The target is a glutaredoxin domain-containing protein from Mycobacteriales.

Target sequence: MWFVTDNSKTPGNDASTATSSDDTAAPLTMYTTSWCGYCARLKTALRSQGIEWAEIDIEADPKAAEFVGSVNGGNHVVPTVLYSDGSTATNPSITQVREKLAAL

Starting minibinder: SYYYNYYYNYYYKYFFEMVVDELTDEIAAATGAAGDPAARAKIYPAVVEALDTEEGMKWMDEQFKEHPEEIMAKIEKWMAR

Predicted complex (target, then binder):
Amino acid sequence: MWFVTDNSKTPGNDASTATSSDDTAAPLTMYTTSWCGYCARLKTALRSQGIEWAEIDIEADPKAAEFVGSVNGGNHVVPTVLYSDGSTATNPSITQVREKLAAL
Amino acid sequence: SYYYNYYYNYYYKYFFEMVVDELTDEIAAATGAAGDPAARAKIYPAVVEALDTEEGMKWMDEQFKEHPEEIMAKIEKWMAR
Repeated sequence: MWFVTDNSKTPGNDASTATSSDDTAAPLTMYTTSWCGYCARLKTALRSQGIEWAEIDIEADPKAAEFVGSVNGGNHVVPTVLYSDGSTATNPSITQVREKLAAL
Repeated sequence: SYYYNYYYNYYYKYFFEMVVDELTDEIAAATGAAGDPAARAKIYPAVVEALDTEEGMKWMDEQFKEHPEEIMAKIEKWMAR
């Protein structure tokens, strides 16, 4: 269990009015926290290479934290990257990200 | 200690950026291109890629572990400019 600030006041869900219509999928999703230095390093590297990404803050999303734990042996390790084929990488280098994206 | 690791994690972003920034400037100067935005735009991503490796991250971890106060002071000075 990593340390969390309880700011997760979530109003009731509303699956019937999901208005997201983003047809453009980022090539990867990064599970992050706002204080994560390794996440900031990876974001700097992605930006330097012109690679777009989506972010999910695991302190704000308990299901995301659970997912990160499930792929890291129970530890909420960030950054954890999820690729479009469903595979993940824990704290990858920019070279590893580029090679993975090229292979998709 | 996890308290120490928390502050290390906070400073890691700035350490990475400081090293990248300094190496980029050194290479630009060595090639006669100091202060040239076009040259910097080519050099910077190459430096990032070279440092953002398993070896580079391990090197930064070892430097910070061995010299934490010195590196934090350098980072703070770098941030203030």

All structures and outcomes here are computed predictions, not measurements.

Problem: What happens when the binder takes N9->Y and F16->Y in helix 1, plus M57->Q in helix 3?

Solution: The variant scores below the starting design, which remains the current lead. N9 originally touches target W35 and C36 and hydrogen-bonds to the G37 backbone, while F16 and M57 rest against target R41. Tyrosine may be too bulky at position 9, but the variant has no reliable pose to check.

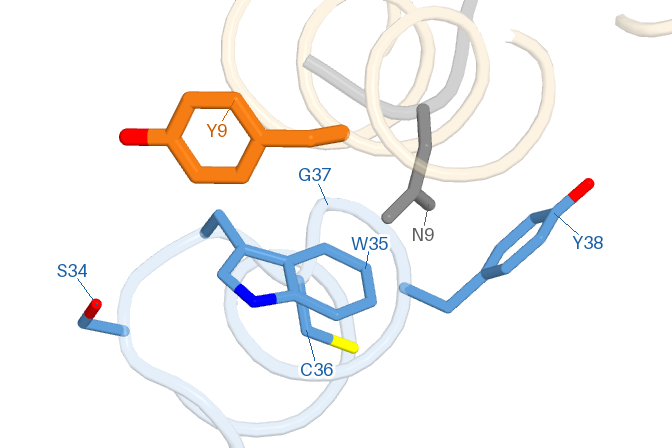
N9->Y near target W35, C36 and G37, with the old side chain gray, the new one orange and target residues blue. Only one of the repeated predictions is pictured each time, with dashes for its possible hydrogen bonds; only those that persist from model to model count as bonds in the text.

Problem: How does the binder fare with F16->Q in helix 1 and D61->S in helix 3?

Solution: The modelled interaction gets weaker. The edits remove the ring lying against target R41 and shorten the side chain that hydrogen-bonds to target Y38. Either could matter, and the new contacts are uncertain.

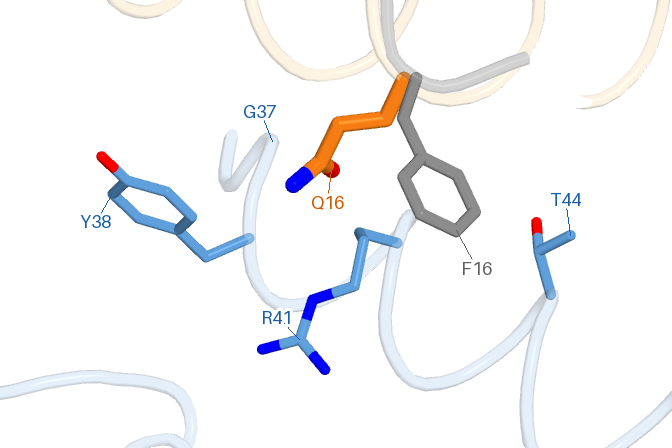
F16->Q beside target Y38, R41 and T44.

Problem: What about Y6->V and K13->N in helix 1, together with D61->R?

Solution: This is a predicted loss, with no dependable pose. In the current lead, binder Y6, K13 and D61 meet target W35, A40 and Y38, respectively. Valine offers tryptophan less surface, and arginine cannot accept a hydrogen bond as aspartate does.

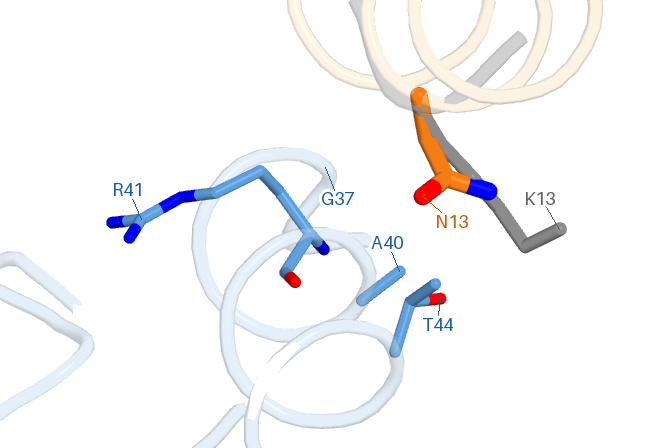
K13->N with target A40, R41 and T44.

Problem: What comes of pairing K13->I with Y44->F in helix 2?

Solution: The pair is predicted to be harmless, scoring about level with the current lead, and is not kept. I13 touches target A40 just as lysine does. In a shifted pose, F44 keeps target S48 and adds T44, while binder M57 reaches target Y38. The extra contacts bring no clear benefit.

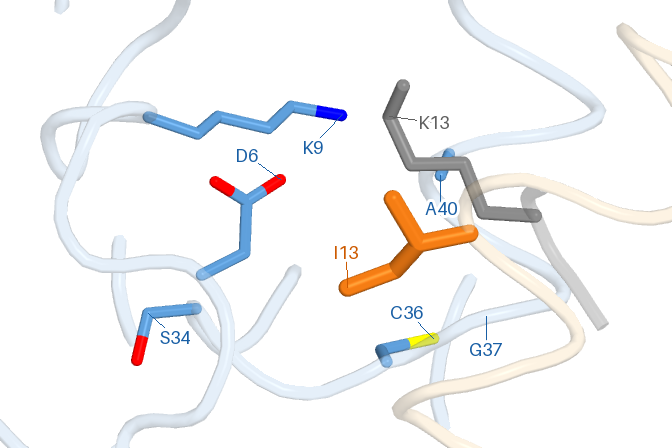
K13->I near target C36, G37 and A40.

Problem: How does K13->V do alongside P45->Y and E49->Y in helix 2?

Solution: The combination is predicted to be harmful. Binder P45 sits against target S48, and E49 forms a salt bridge with target R98. The tyrosines cannot be placed with confidence, but they remove that charge pairing and may crowd the helix.

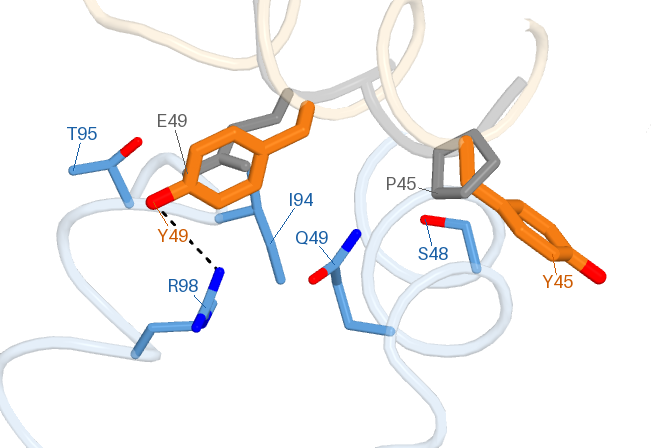
E49->Y and P45->Y facing target S48, Q49 and R98.

Problem: What follows from Y8->E and N9->S in helix 1, with D52->A in the loop after helix 2?

Solution: The design scores below the current lead, and its placement is unclear. Y8 only grazes target Y38, but N9 hydrogen-bonds to the target backbone, and D52 both pairs with target R41 and hydrogen-bonds to the I94 backbone. Alanine can do neither of aspartate's jobs, a plausible cost.

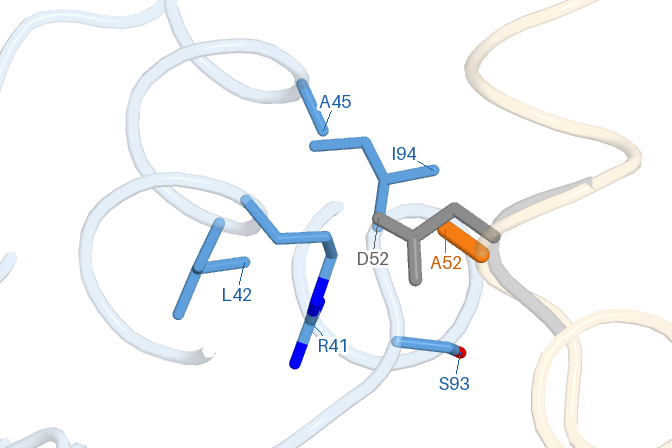
D52->A beside target R41, S93 and I94.

Problem: What if helix 1 takes Y12->R, F16->L and E17->I?

Solution: The modelled interaction weakens, leaving no trustworthy pose. The edits strip away the aromatic rings against target R41 and the hydrogen bond from E17 to target T44. An arginine at position 12 might also repel target R41.

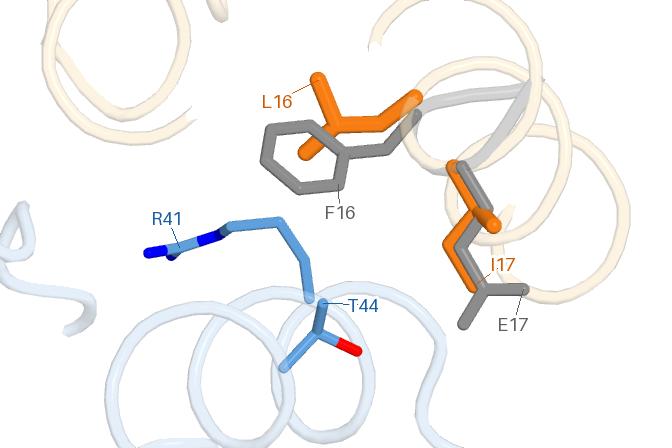
E17->I and F16->L with target R41 and T44.

Problem: Where do K13->N, F16->Y and Y44->E leave the design?

Solution: They bring a predicted loss. The original residues lean on target A40, R41 and S48, respectively. Each replacement shortens the hydrocarbon reach or adds polarity, which may suit this packing poorly, though the new contacts are unresolved.

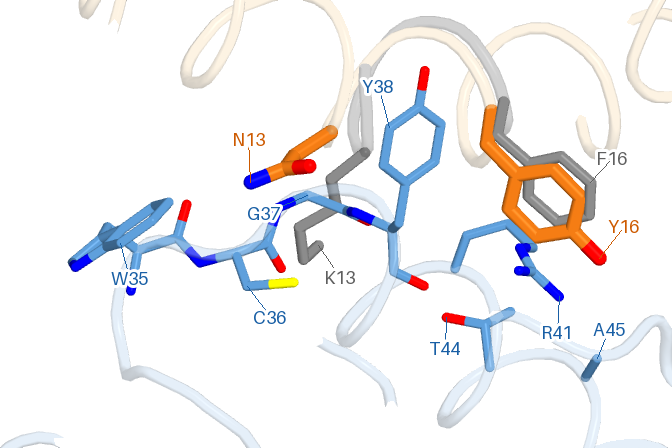
K13->N and F16->Y near target G37, R41 and T44.

Problem: What is the effect of K13->R, E49->D and D52->E, which all preserve charge?

Solution: The variant scores below the current lead, still the starting design. E49 and D52 form salt bridges with target R98 and R41, and the edits shorten one acid and lengthen the other. Reach may matter as well as charge, but no firm pose emerges, and R13 could contribute.

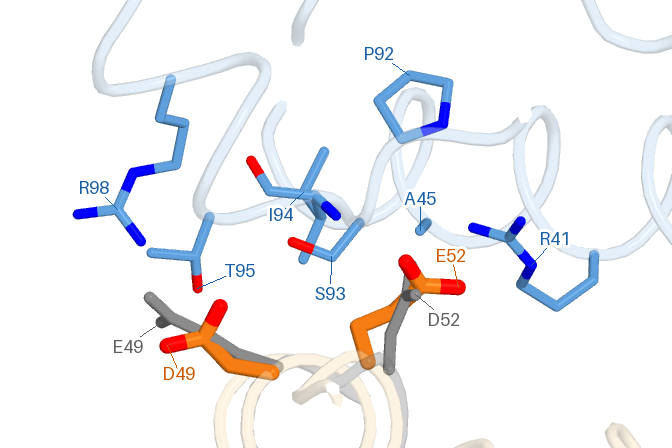
D52->E and E49->D with target R41, I94 and R98.

Problem: How do K13->L and F15->Y in helix 1 combine with Y44->F?

Solution: The modelled interaction gets much stronger, and this becomes the current lead. The pose shifts, and position 13 trades target A40 for W35 and C36, nonpolar partners well suited to leucine. Y15, like F15, has no stable target contact. F44 adds target T44 to S48, while binder E17 and M57 gain packing against target T44 and Y38.

Y44->F also appears in the level fourth round, with isoleucine at position 13. The difference therefore lies in L13, Y15 or both, and the contacts point toward leucine.

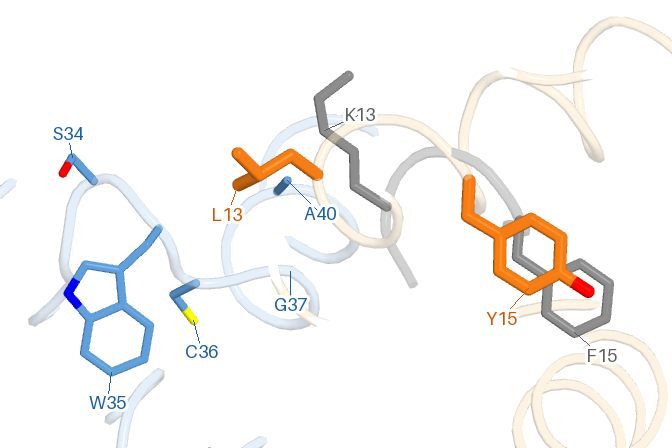
K13->L and F15->Y, shown with target W35, C36 and A40.

Problem: What do L13->F and D52->H do to this design?

Solution: They cause a large predicted loss. F13 keeps target W35 but swaps C36 for A40. H52 still hydrogen-bonds to the target I94 backbone and adds contact with target L42 and A45, yet loses the R41 salt bridge. As the pose moves, binder D61 pairs with that arginine instead, and E17 and M57 lose their recently gained packing. The new contacts apparently cannot replace the old.

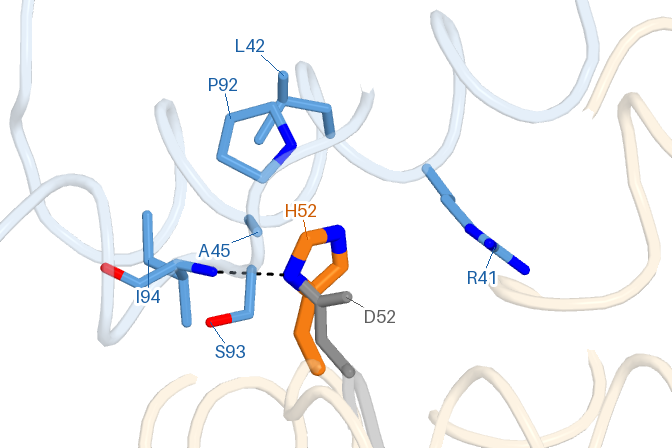
D52->H among target R41, L42, A45 and I94.

Problem: What happens with Y3->R, early in helix 1, plus F16->D and D52->Q?

Solution: This round scores far below the current lead and gives no convincing pose. Y3 has no consistent target partner, so suspicion falls on the others. D16 lacks the ring that covers target R41 and T44, and neutral Q52 cannot form a salt bridge.

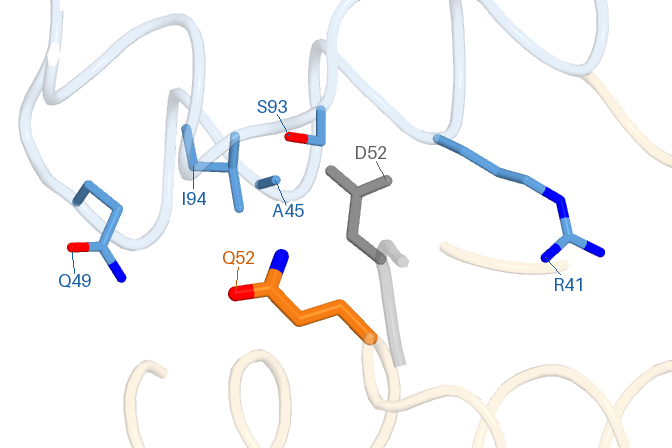
D52->Q near target R41, S93 and I94.

Problem: How does the binder respond to L13->T, E49->Q and D52->G?

Solution: Its modelled interaction gets much weaker. The charges paired with target R98 and R41 disappear, and threonine offers target W35 and C36 less nonpolar surface. With the new arrangement uncertain, these likely costs cannot be separated.

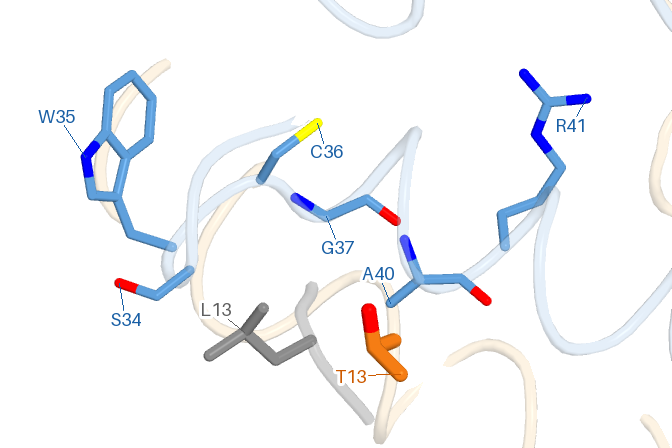
L13->T beside target W35, C36 and A40.

Problem: What about V20->A in helix 1 and P45->A in helix 2?

Solution: The pair is predicted to be helpful and joins the current lead. Position 20 has no lasting target contact either way, and binder A45 touches target S48 as proline does. The pose shifts, but the contacts do not explain the gain. Replacing proline may let helix 2 settle more comfortably.

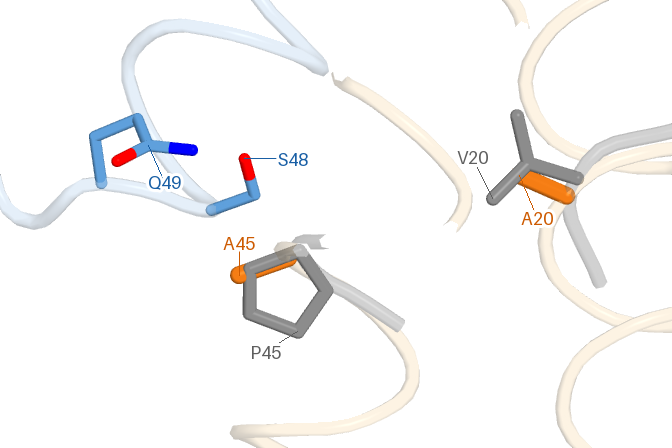
P45->A and V20->A, shown with target S48 and Q49.

Problem: What results from L13->N and D25->E, both in helix 1?

Solution: The result is a large predicted loss. Position 13 leaves target W35 and C36 for A40, hydrogen-bonding to target T44 and the R41 backbone. In the altered pose, binder Y12 gains target Y38 and R41, M57 loses R41, and E17 trades packing for a hydrogen bond to T44. Position 25 makes no steady contact, so losing leucine's nonpolar fit is the likelier cause.

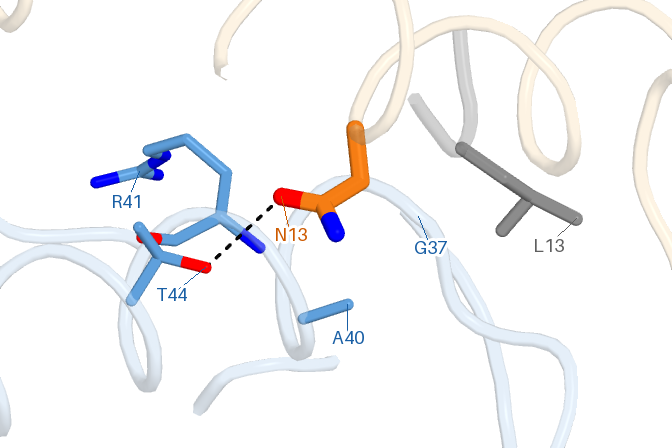
L13->N with target A40, R41 and T44.

Problem: How do the binder edits F16->D, A45->L and E49->L fare?

Solution: They are predicted to be very harmful. The ring against target R41 and T44 goes, as does the salt bridge to target R98, and leucine adds bulk beside target S48. No reliable pose shows which matters most.

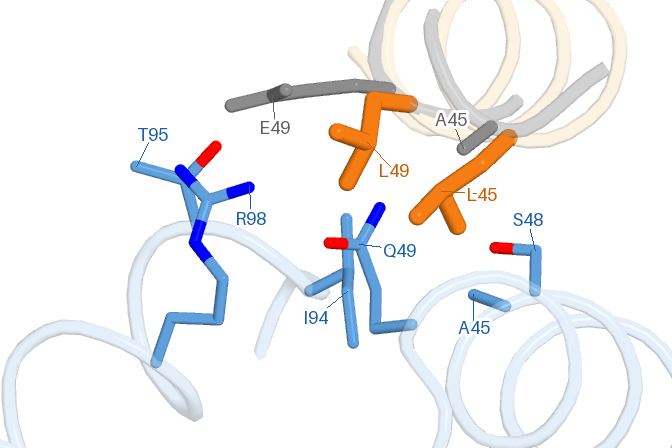
E49->L and A45->L facing target S48, I94 and R98.

Problem: What if the binder takes A45->V, E49->F and M57->S?

Solution: It scores far below the current lead, with its placement in doubt. Phenylalanine cannot form the salt bridge to target R98, and serine lacks methionine's reach toward target Y38 and R41. Valine, next to target S48, also generally suits a helix less well than alanine.

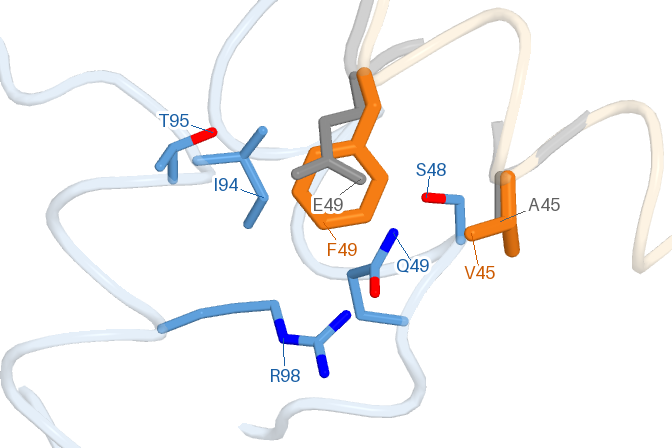
E49->F and A45->V near target S48, T95 and R98.

Problem: What comes of replacing two acids through E17->Y and D52->L?

Solution: The modelled interaction becomes far weaker, and the new contacts are unclear. Tyrosine may fit poorly where E17 meets target T44. Leucine resembles aspartate in shape, but its side chain can neither pair with target R41 nor hydrogen-bond to the I94 backbone.

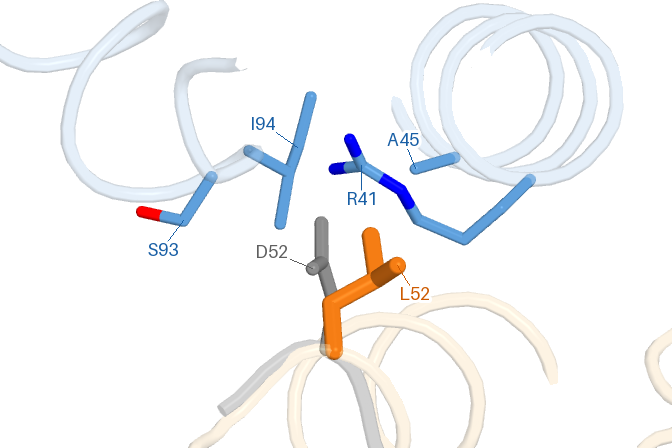
D52->L beside target R41, S93 and I94.

Problem: What is the effect of M18->F and L23->I in helix 1, with K42->A in helix 2?

Solution: This is a predicted gain, and all three edits are kept. None of these positions steadily touches the target before or after. The pose shifts, however, bringing binder Y12 against target G37 and Y38 and letting D61 hydrogen-bond to Y38. The edits may act indirectly, by changing how the helices sit together.

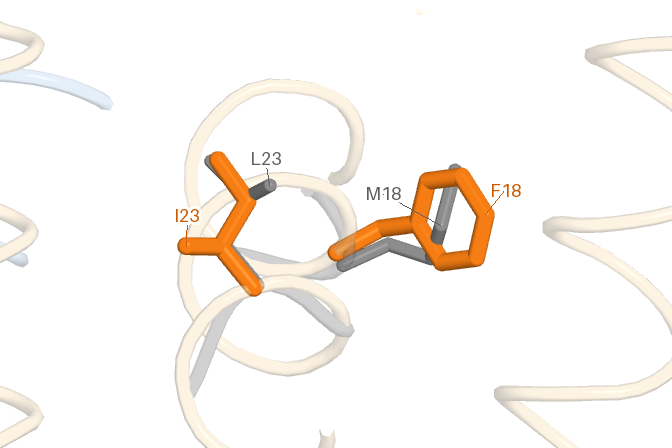
M18->F and L23->I on the binder, with no target residue near enough to draw.

That design is the best overall and scores far above the start. It carries K13->L, F15->Y, M18->F, V20->A, L23->I, K42->A, Y44->F and P45->A, and its interface is confidently predicted.

Final sequence: SYYYNYYYNYYYLYYFEFVADEITDEIAAATGAAGDPAARAAIFAAVVEALDTEEGMKWMDEQFKEHPEEIMAKIEKWMAR

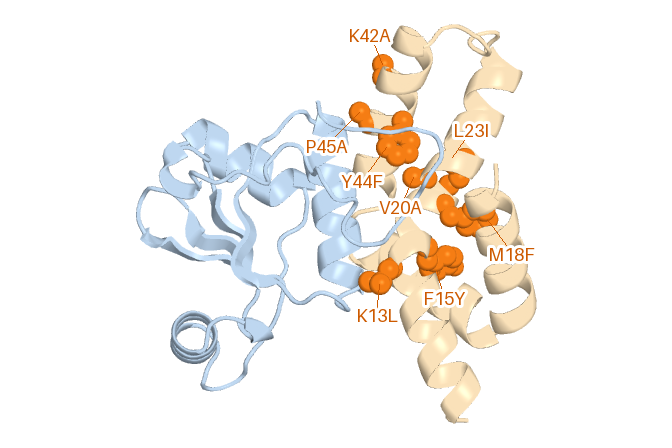
The final complex, with the target pale blue, the binder pale orange and side chains changed from the start as orange spheres.

The predictions favor a binder whose helix 1 covers target W35 with N9, Y10 and L13, the leucine also reaching C36. They favor aromatic Y12 against target G37 and Y38, and F16 against target R41 and T44, with E17 alongside. On helix 2, nonpolar F44, small A45 and V48 gather around target S48. On helix 3, long M57 lies against target Y38 and R41, and D61 hydrogen-bonds to Y38.

They also favor keeping the acids that meet the target's arginines: E49 for R98, and D52 for R41 and the I94 backbone. Every variant that alters F16, E49 or D52 scores lower, although always with other edits present. The patterns to avoid appear to be removing or resizing those acids, putting short polar residues at position 13, and adding bulk at binder position 45. Positions without direct contacts are worth varying, since edits there can strengthen the modelled interaction too.